# Nanobody design against a WYL domain-containing protein

The target is a WYL domain-containing protein from the Parcubacteria group, possibly a single domain of it.

Target sequence: MSKCKYKNMNYTTLETIKKAGRSRIILRIIYTEKDGVNEGWRHIEPYSLSGDGNNYALFAWDIEKGGIRRFTLSRIDDVELTAKTFIPRYPVEIL

Starting nanobody, numbered sequentially along the chain: QVQLQESGGGLVQPGGSLRLSCAASGSTAGIHFMGWYRQAPGKQREQVATISNSGYPLYADSVKGRFTISRDNAKNTVYLQMNSLKPEDTAVYYCNAIDFYGDSPGRDSWGQGTQVTVSS

Computed backbone of the complex, before any changes:
């Protein structure tokens, strides 16, 4: 059982984010910006999901850049749980 | 642009209570988090309490059980009820709002601060 198998088999993007929010787990993501830029893996603290139907936004602290921002879920290309937890900076309302 | 106006600070004896208010105006539709931070002389600004637009609060450990944050979304106003005040609560209290516009990073807006002094 390889590490890639866990990543690919067990979670949808949304379900992975919800698990991380409930358990205060740092995520790593690959994200494509609106202009097409992709900076590789980066780590986030997930706080809030907002939206309806298929148009969710994730409000999360971007650890590498040191700020909270809005991520559009459809542009999250990959997501993984890490082994690290976080102390919340904002209320975590992902339930 | 979000503008924040604090009120309710003052001088109080230990064990007393104060209620702070912060009204947001301007482009308020994007505000997701509002909260209170404080800064005592010679110290860094620290979080006191933050509340989401859904009403979920977060408190600093030092104020849990004594302070209550609440929010009236219709008025874009956040409140901090401060009970059982101690001298170590003395600080300038700043209102903060974080709003999101499009895909830009969240923007912090800050009030001018209101002084809270707890002294016998």
């Amino acid at each position: 059982m390889s590490k890639c198998k866990y990543k690919n088999m067990n979670y949808t993007t949304l379900e992975t984010i919800k698990k991380a929010g409930r358990s205060r787990i740092i995520l790593r993501i690959i994200y494509t910006e609106k202009d097409g830029v992709n900076e590789g893996w980066r780590h986030i603290e997930p706080y809030s999901l907002s939206g309806d139907g298929n148009n969710y936004a994730l409000f999360a602290w971007d650890i590498e850049k040191g700020g909270i921002r809005r991520f559009t879920l459809s542009r999250i290309d990959d997501v993984e749980l890490t082994a690290k937890t976080f102390i919340p900076r904002y209320p975590v309302e992902i339930l | 642009q979000v503008q924040l106006q604090e009120s309710g600070g003052g001088l109080v004896q230990p064990g007393g209570s104060l209620r702070l208010s912060c009204a947001a105006s301007g482009s308020t539709a994007g505000i997701h988090f509002m909260g209170w931070y404080r800064q005592a002389p010679g110290k860094q600004r620290e979080q006191v309490a933050t509340i989401s637009n859904s009403g979920y609060p977060l408190y600093a450990d030092s104020v849990k059980g004594r302070f209550t944050i609440s929010r009236d979304n219709a008025k874009n106003t956040v409140y901090l009820q401060m009970n059982s005040l101690k001298p170590e609560d003395t600080a300038v209290y700043y209102c903060n709002a974080i709003d999101f516009y499009g895909d830009s990073p969240g923007r912090d807006s800050w009030g001018q601060g209101t002084q809270v002094t707890v002294s016998s």

All structures and binding effects here are computed, not measured, and may be mistaken.

1. The mutant with p.Phe33Trp, p.Phe100Leu and p.Gly106Glu is far less likely to bind than the starting template, by the model. In the template, Phe33 in CDR1 rests on target Ile68, Tyr90 and Pro91. In CDR3, Phe100 lies against target Phe59, Ile68 and Arg69, and Gly106 makes a backbone-to-backbone hydrogen bond with Ile68. The mutant cannot be placed reliably, so the loss cannot be traced to one change.

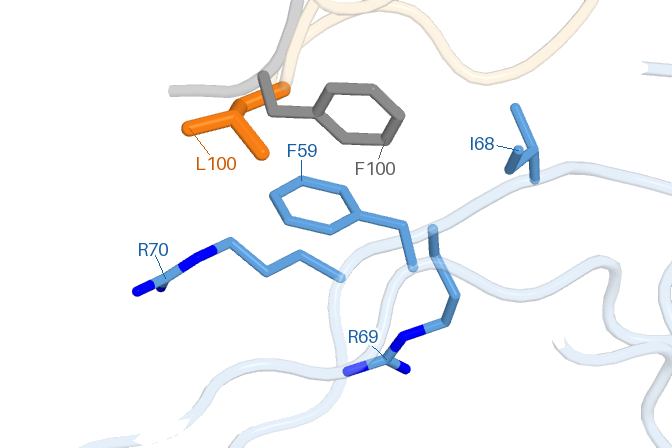
Position 100 with p.Phe100Leu, laid onto the template's pose by target Phe59, Ile68, Arg69 and Arg70, with the old side chain gray, the new one orange and target residues blue. Only one of the repeated predictions is pictured each time, with dashes for its possible hydrogen bonds; the text follows the consensus of the predictions, so the two can differ.

2. Combining p.Phe33Leu, p.Phe100Trp, p.Ser104Arg and p.Gly106Phe makes binding much less likely in the model. No dependable pose emerges. Ser104 only grazes target Arg70 in the template, so an arginine there might be repelled, but the three other changes all alter established contacts.

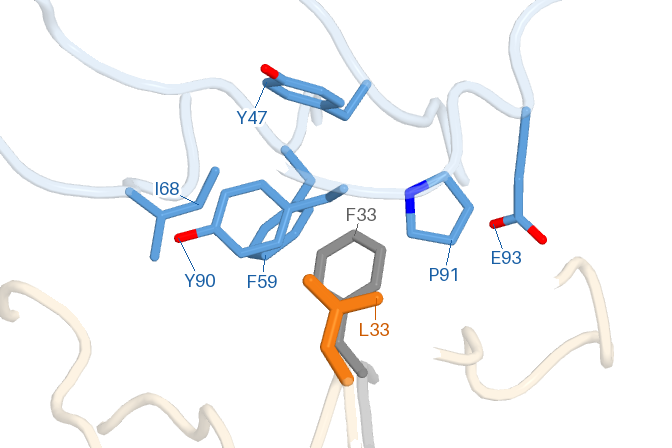
The p.Phe33Leu change, shown with target Ile68, Tyr90 and Pro91.

3. With p.Phe33Met, p.Leu58Tyr, p.Asp103Arg and p.Pro105Trp, the model again finds binding far less likely. The pose is uncertain. In the template, Leu58 in CDR2 covers the target loop from Pro88 to Pro91, Pro105 brushes target Ile68 and Arg69, and Asp103 in CDR3 forms salt bridges with target Arg70 and Arg75. Reversing that charge is a plausible cause, though it is not isolated.

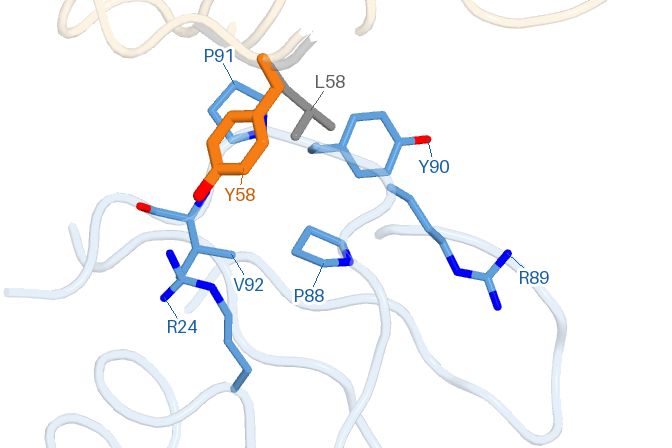
The p.Leu58Tyr change, overlaid on the template's pose beside target Pro88 to Pro91.

4. The single change p.Asp103Trp leaves the nanobody less likely to bind, by the model. Both salt bridges disappear, and the tryptophan finds no lasting contact. Binder Phe100 now touches target Arg70 and binder Ser104 hydrogen-bonds to its backbone, apparently without compensating. This basic patch seems to prefer a carboxylate to aromatic bulk.

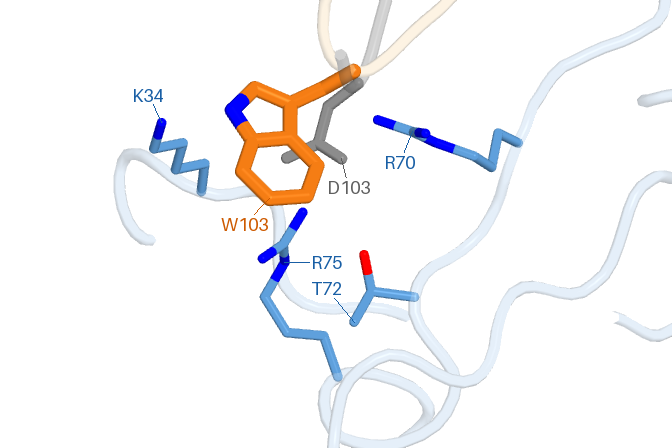
The p.Asp103Trp change among target Lys34, Arg70, Thr72 and Arg75.

5. A mutant carrying p.Phe33Trp, p.Ser52Asp, p.Leu58Ala and p.Asp103Glu is judged far less likely to bind. Trp33 keeps target Ile68 but trades Tyr90 and Pro91 for Tyr47, Ser48, Phe59 and a hydrogen bond to Glu93. In CDR2, Asp52 replaces serine's hydrogen bond to target Glu93 with a like charge, and Ala58 reaches only Pro91. The longer Glu103 pairs with target Arg69 and Arg75 but also approaches the acidic Glu33. Framework Gln47 loses its hydrogen bond to the target Arg89 backbone. Repulsion and lost loop coverage probably both contribute.

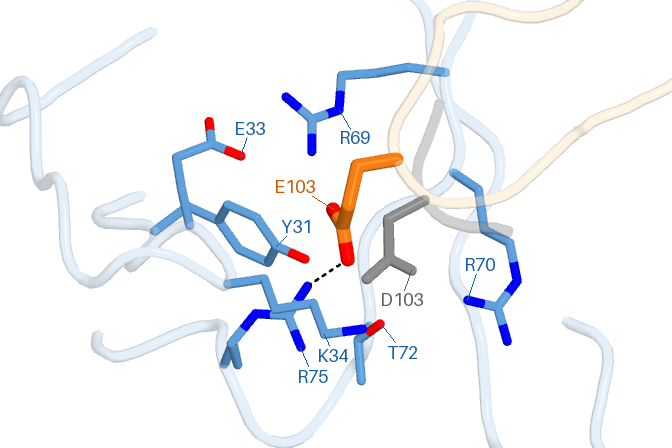
The p.Asp103Glu change with target Glu33, Lys34, Arg69 and Arg75.

6. By the model, p.Phe33Tyr makes the nanobody more likely to bind, and this mutant becomes the template. The ring still sits on target Ile68, Tyr90 and Pro91, and the backbone of binder Asp103 gains a hydrogen bond to target Arg69. No partner appears for the new hydroxyl, so the local contacts do not explain the gain.

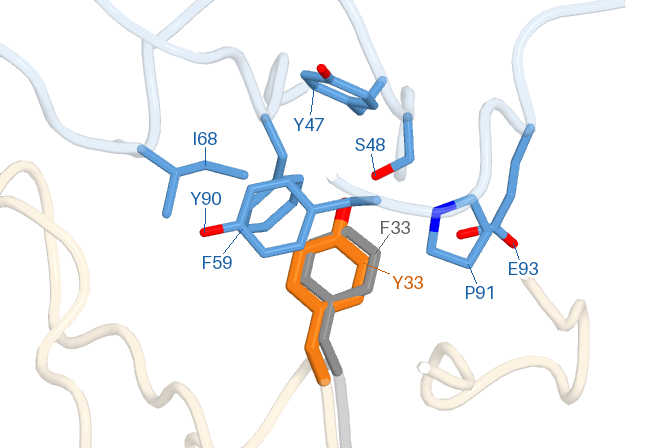
The p.Phe33Tyr change beside target Ile68, Tyr90 and Pro91.

7. Together, p.Tyr33Ser, p.Tyr56Leu, p.Leu58Arg and p.Gly102Phe give a mutant that the model finds much less likely to bind. It has no trustworthy pose. The changes remove the ring at 33 and the CDR2 ring that lies on target Pro91 and Glu93, put a positive charge near target Arg89, and add bulk near Arg70. Any of these could matter.

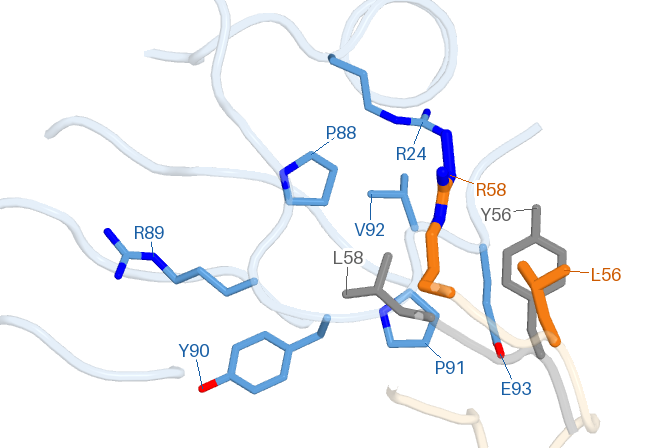
The p.Leu58Arg and p.Tyr56Leu changes along target Pro88 to Glu93.

8. For p.Tyr33Val, p.Tyr56Gly, p.Ile98Val and p.Asp103Lys, the modelled likelihood of binding falls steeply. The model settles on no clear pose. Three side chains shrink, including Ile98 in CDR3, which shares target Ile68 and Tyr90 with Tyr33. Lysine also replaces an aspartate that pairs with target Arg70 and Arg75 and hydrogen-bonds to Thr72. Thinner packing and charge repulsion are both reasonable suspects.

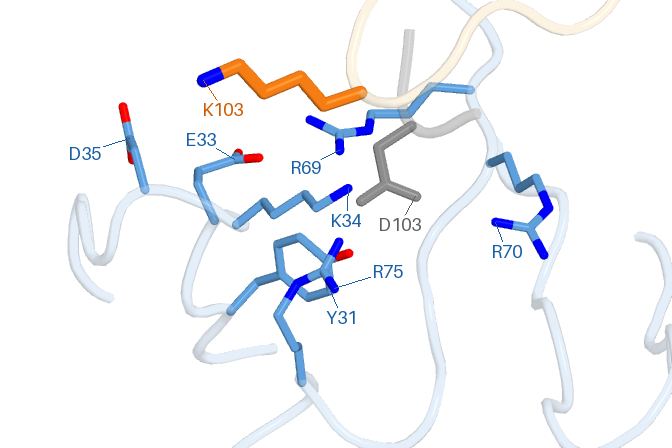
The p.Asp103Lys change, superimposed on the template's pose near target Arg69, Arg70 and Arg75.

9. On its own, p.Gly106Ile makes binding far less likely, according to the model. The isoleucine touches target Ile68, but the backbone hydrogen bond is gone, and binder Phe100 loses contact with target Arg69. Glycine probably lets CDR3 come close to this target strand, which would also fit the results with glutamate and phenylalanine here.

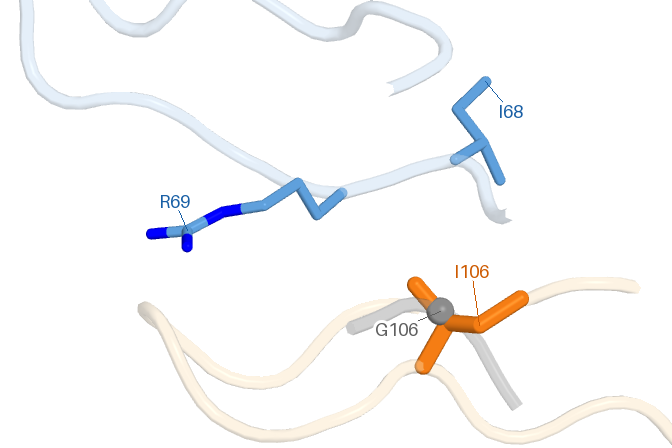
The p.Gly106Ile change next to target Ile68 and Arg69.

10. The p.Ser52Thr mutant is about as likely to bind as the template, by the model. Threonine keeps the hydrogen bond to target Glu93 and adds packing against Pro91 and Glu93. The extra methyl group seems merely tolerated, and the template is unchanged.

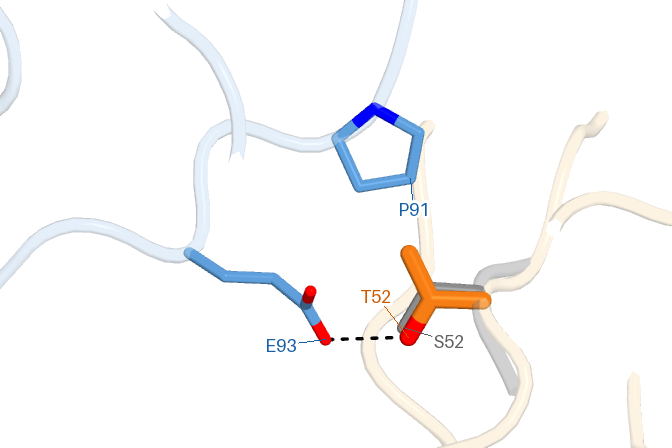
The p.Ser52Thr change with target Pro91 and Glu93.

11. With p.Ser54Gly, p.Tyr56Arg and p.Gly102Thr, the modelled likelihood of binding hardly moves. Position 54 in CDR2 loses its hydrogen bond to target Glu93, while binder His32 gains one. Arg56 lies on target Pro91 and Glu93 as tyrosine does, with no salt bridge. Target Arg70 gains hydrogen bonds to Thr102 and the Ser104 backbone but loses its salt bridge to Asp103. These exchanges may cancel out, and none is kept.

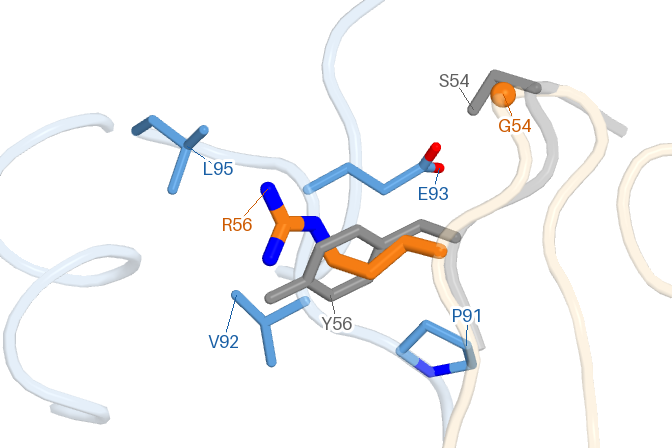
The p.Tyr56Arg and p.Ser54Gly changes near target Pro91 and Glu93.

12. Four CDR3 changes, p.Phe100Leu, p.Tyr101Glu, p.Pro105Met and p.Asp108His, yield a mutant that is more likely to bind in the model, and all pass into the template. Leu100 holds target Phe59, Ile68 and Arg69, giving up only Arg70. Met105 reaches across target Lys65, Gly67 and Arg69, where proline makes only glancing contact. Glu101 and His108, at positions previously without stable contacts, just brush target Arg70 and Tyr90 respectively. No single change can be credited, but leucine at 100 is evidently acceptable, suggesting that mutant 1 suffers from its other changes.

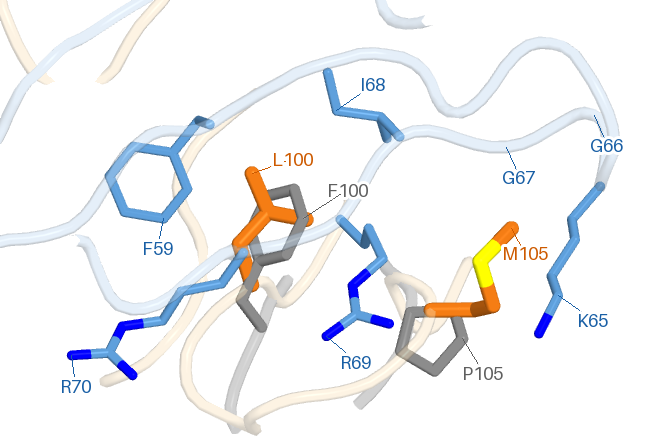
The p.Phe100Leu and p.Pro105Met changes by target Phe59 and Lys65 to Arg70.

13. After p.Met105Ala, binding is neither clearly more nor less likely, by the model. Alanine gives up methionine's packing and only skims target Ile68 and Arg69. That packing therefore seems to add little and is unlikely to explain the previous gain. The template retains Met105.

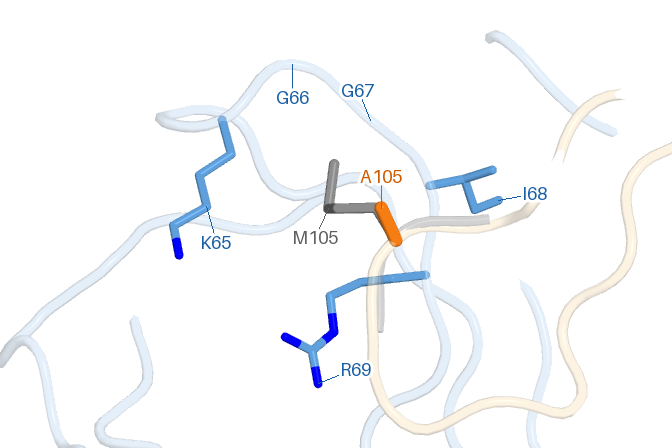
The p.Met105Ala change alongside target Lys65, Gly67, Ile68 and Arg69.

14. The model rates the mutant with p.Ser52Thr, p.Glu101Ser and p.Gly102Ser more likely to bind, making it the new template. Thr52 repeats its contacts with target Pro91 and Glu93, while binder Tyr56 leaves Pro91. Both serines, like the residues they replace, barely reach target Arg70, but binder Asp103 and Ser104 gain hydrogen bonds to the backbones of target Thr72 and Arg70 respectively. Since p.Ser52Thr alone is neutral on an earlier template, the serines may help indirectly by shaping CDR3.

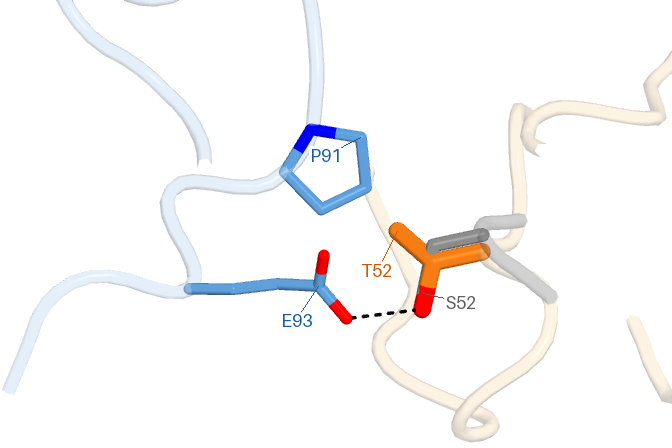
The p.Ser52Thr change against target Pro91 and Glu93.

15. Introducing p.Tyr33Leu, p.Ser54His and p.Leu100Tyr leaves the nanobody far less likely to bind, by the model. Leu33 keeps only target Tyr90, and Tyr100 loses Arg69. His54 hydrogen-bonds to target Glu93, which Ser54 now hardly contacts, but binder His32 loses its own bond there. Binder Thr50 leaves target Pro91, and Asp103 swaps a hydrogen bond to target Tyr31 for a salt bridge to Arg70. Reduced packing at 33 is a likely, though unisolated, cause.

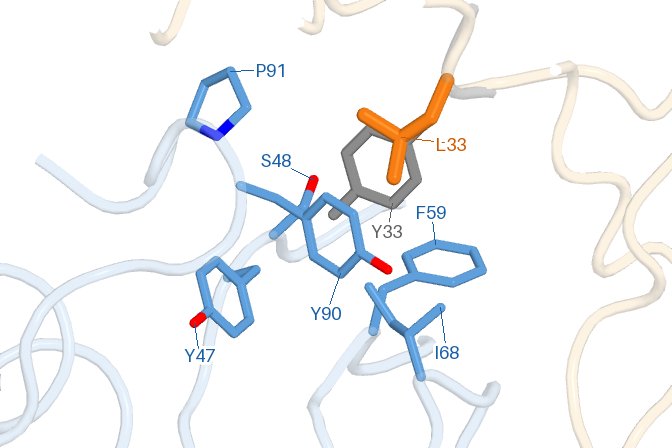
The p.Tyr33Leu change with target Ile68, Tyr90 and Pro91.

16. The p.Ser104Asp change makes no real difference to the modelled likelihood of binding. The backbone hydrogen bond to target Arg70 persists, and the new acid forms no salt bridge. Binder Asp103 loses its bond to the target Thr72 backbone, and Met105 leaves target Lys65. Position 104 appears to act through its backbone, and serine stays.

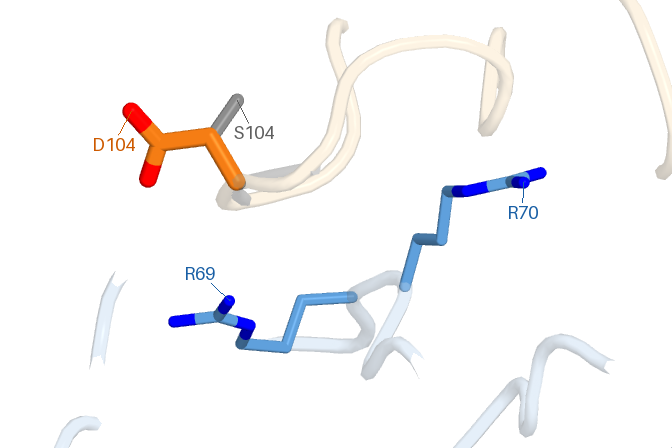
The p.Ser104Asp change beside target Arg69 and Arg70.

The best design overall is mutant 14, which carries p.Phe33Tyr, p.Ser52Thr, p.Phe100Leu, p.Tyr101Ser, p.Gly102Ser, p.Pro105Met and p.Asp108His. By the model, it is far more likely to bind than the starting nanobody, and its interface is predicted with confidence.

Final sequence: QVQLQESGGGLVQPGGSLRLSCAASGSTAGIHYMGWYRQAPGKQREQVATITNSGYPLYADSVKGRFTISRDNAKNTVYLQMNSLKPEDTAVYYCNAIDLSSDSMGRHSWGQGTQVTVSS

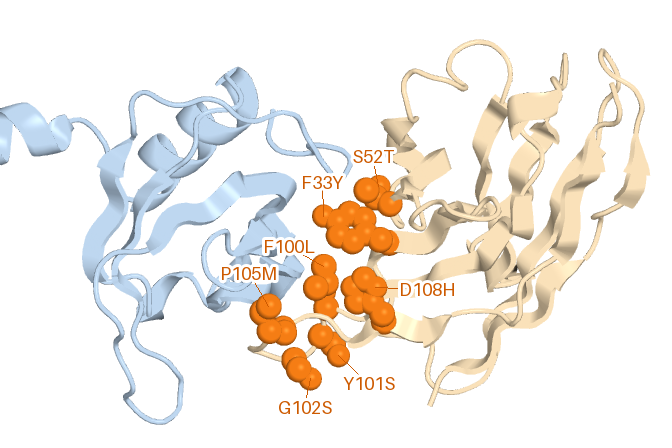
The whole final complex, with the target pale blue, the binder pale orange and side chains that differ from the start as orange spheres.

The predictions favor nonpolar coverage of target Phe59, Ile68, Tyr90 and Pro91. On the binder, this means tyrosine at 33, ahead of phenylalanine, supported by Leu58, Ile98 and leucine or phenylalanine at 100. They favor aspartate at 103, which in the final design pairs with target Arg69 and Arg75 and hydrogen-bonds to Tyr31 and Thr72. Glycine at 106 and the backbone at 104 fasten CDR3 to target Ile68 and Arg70, while serine or threonine at 52 supplies a hydroxyl for target Glu93. The side chains at 54, 56, 104 and 105 seem more forgiving.

The clearest things to avoid, by the model, are bulk at 106 and loss of the aspartate at 103, each costly in a single-change mutant. Residues other than tyrosine or phenylalanine at 33, replacements for Leu58, an acid at 52 and a positive charge at 103 also look unfavorable, although they appear only alongside other changes.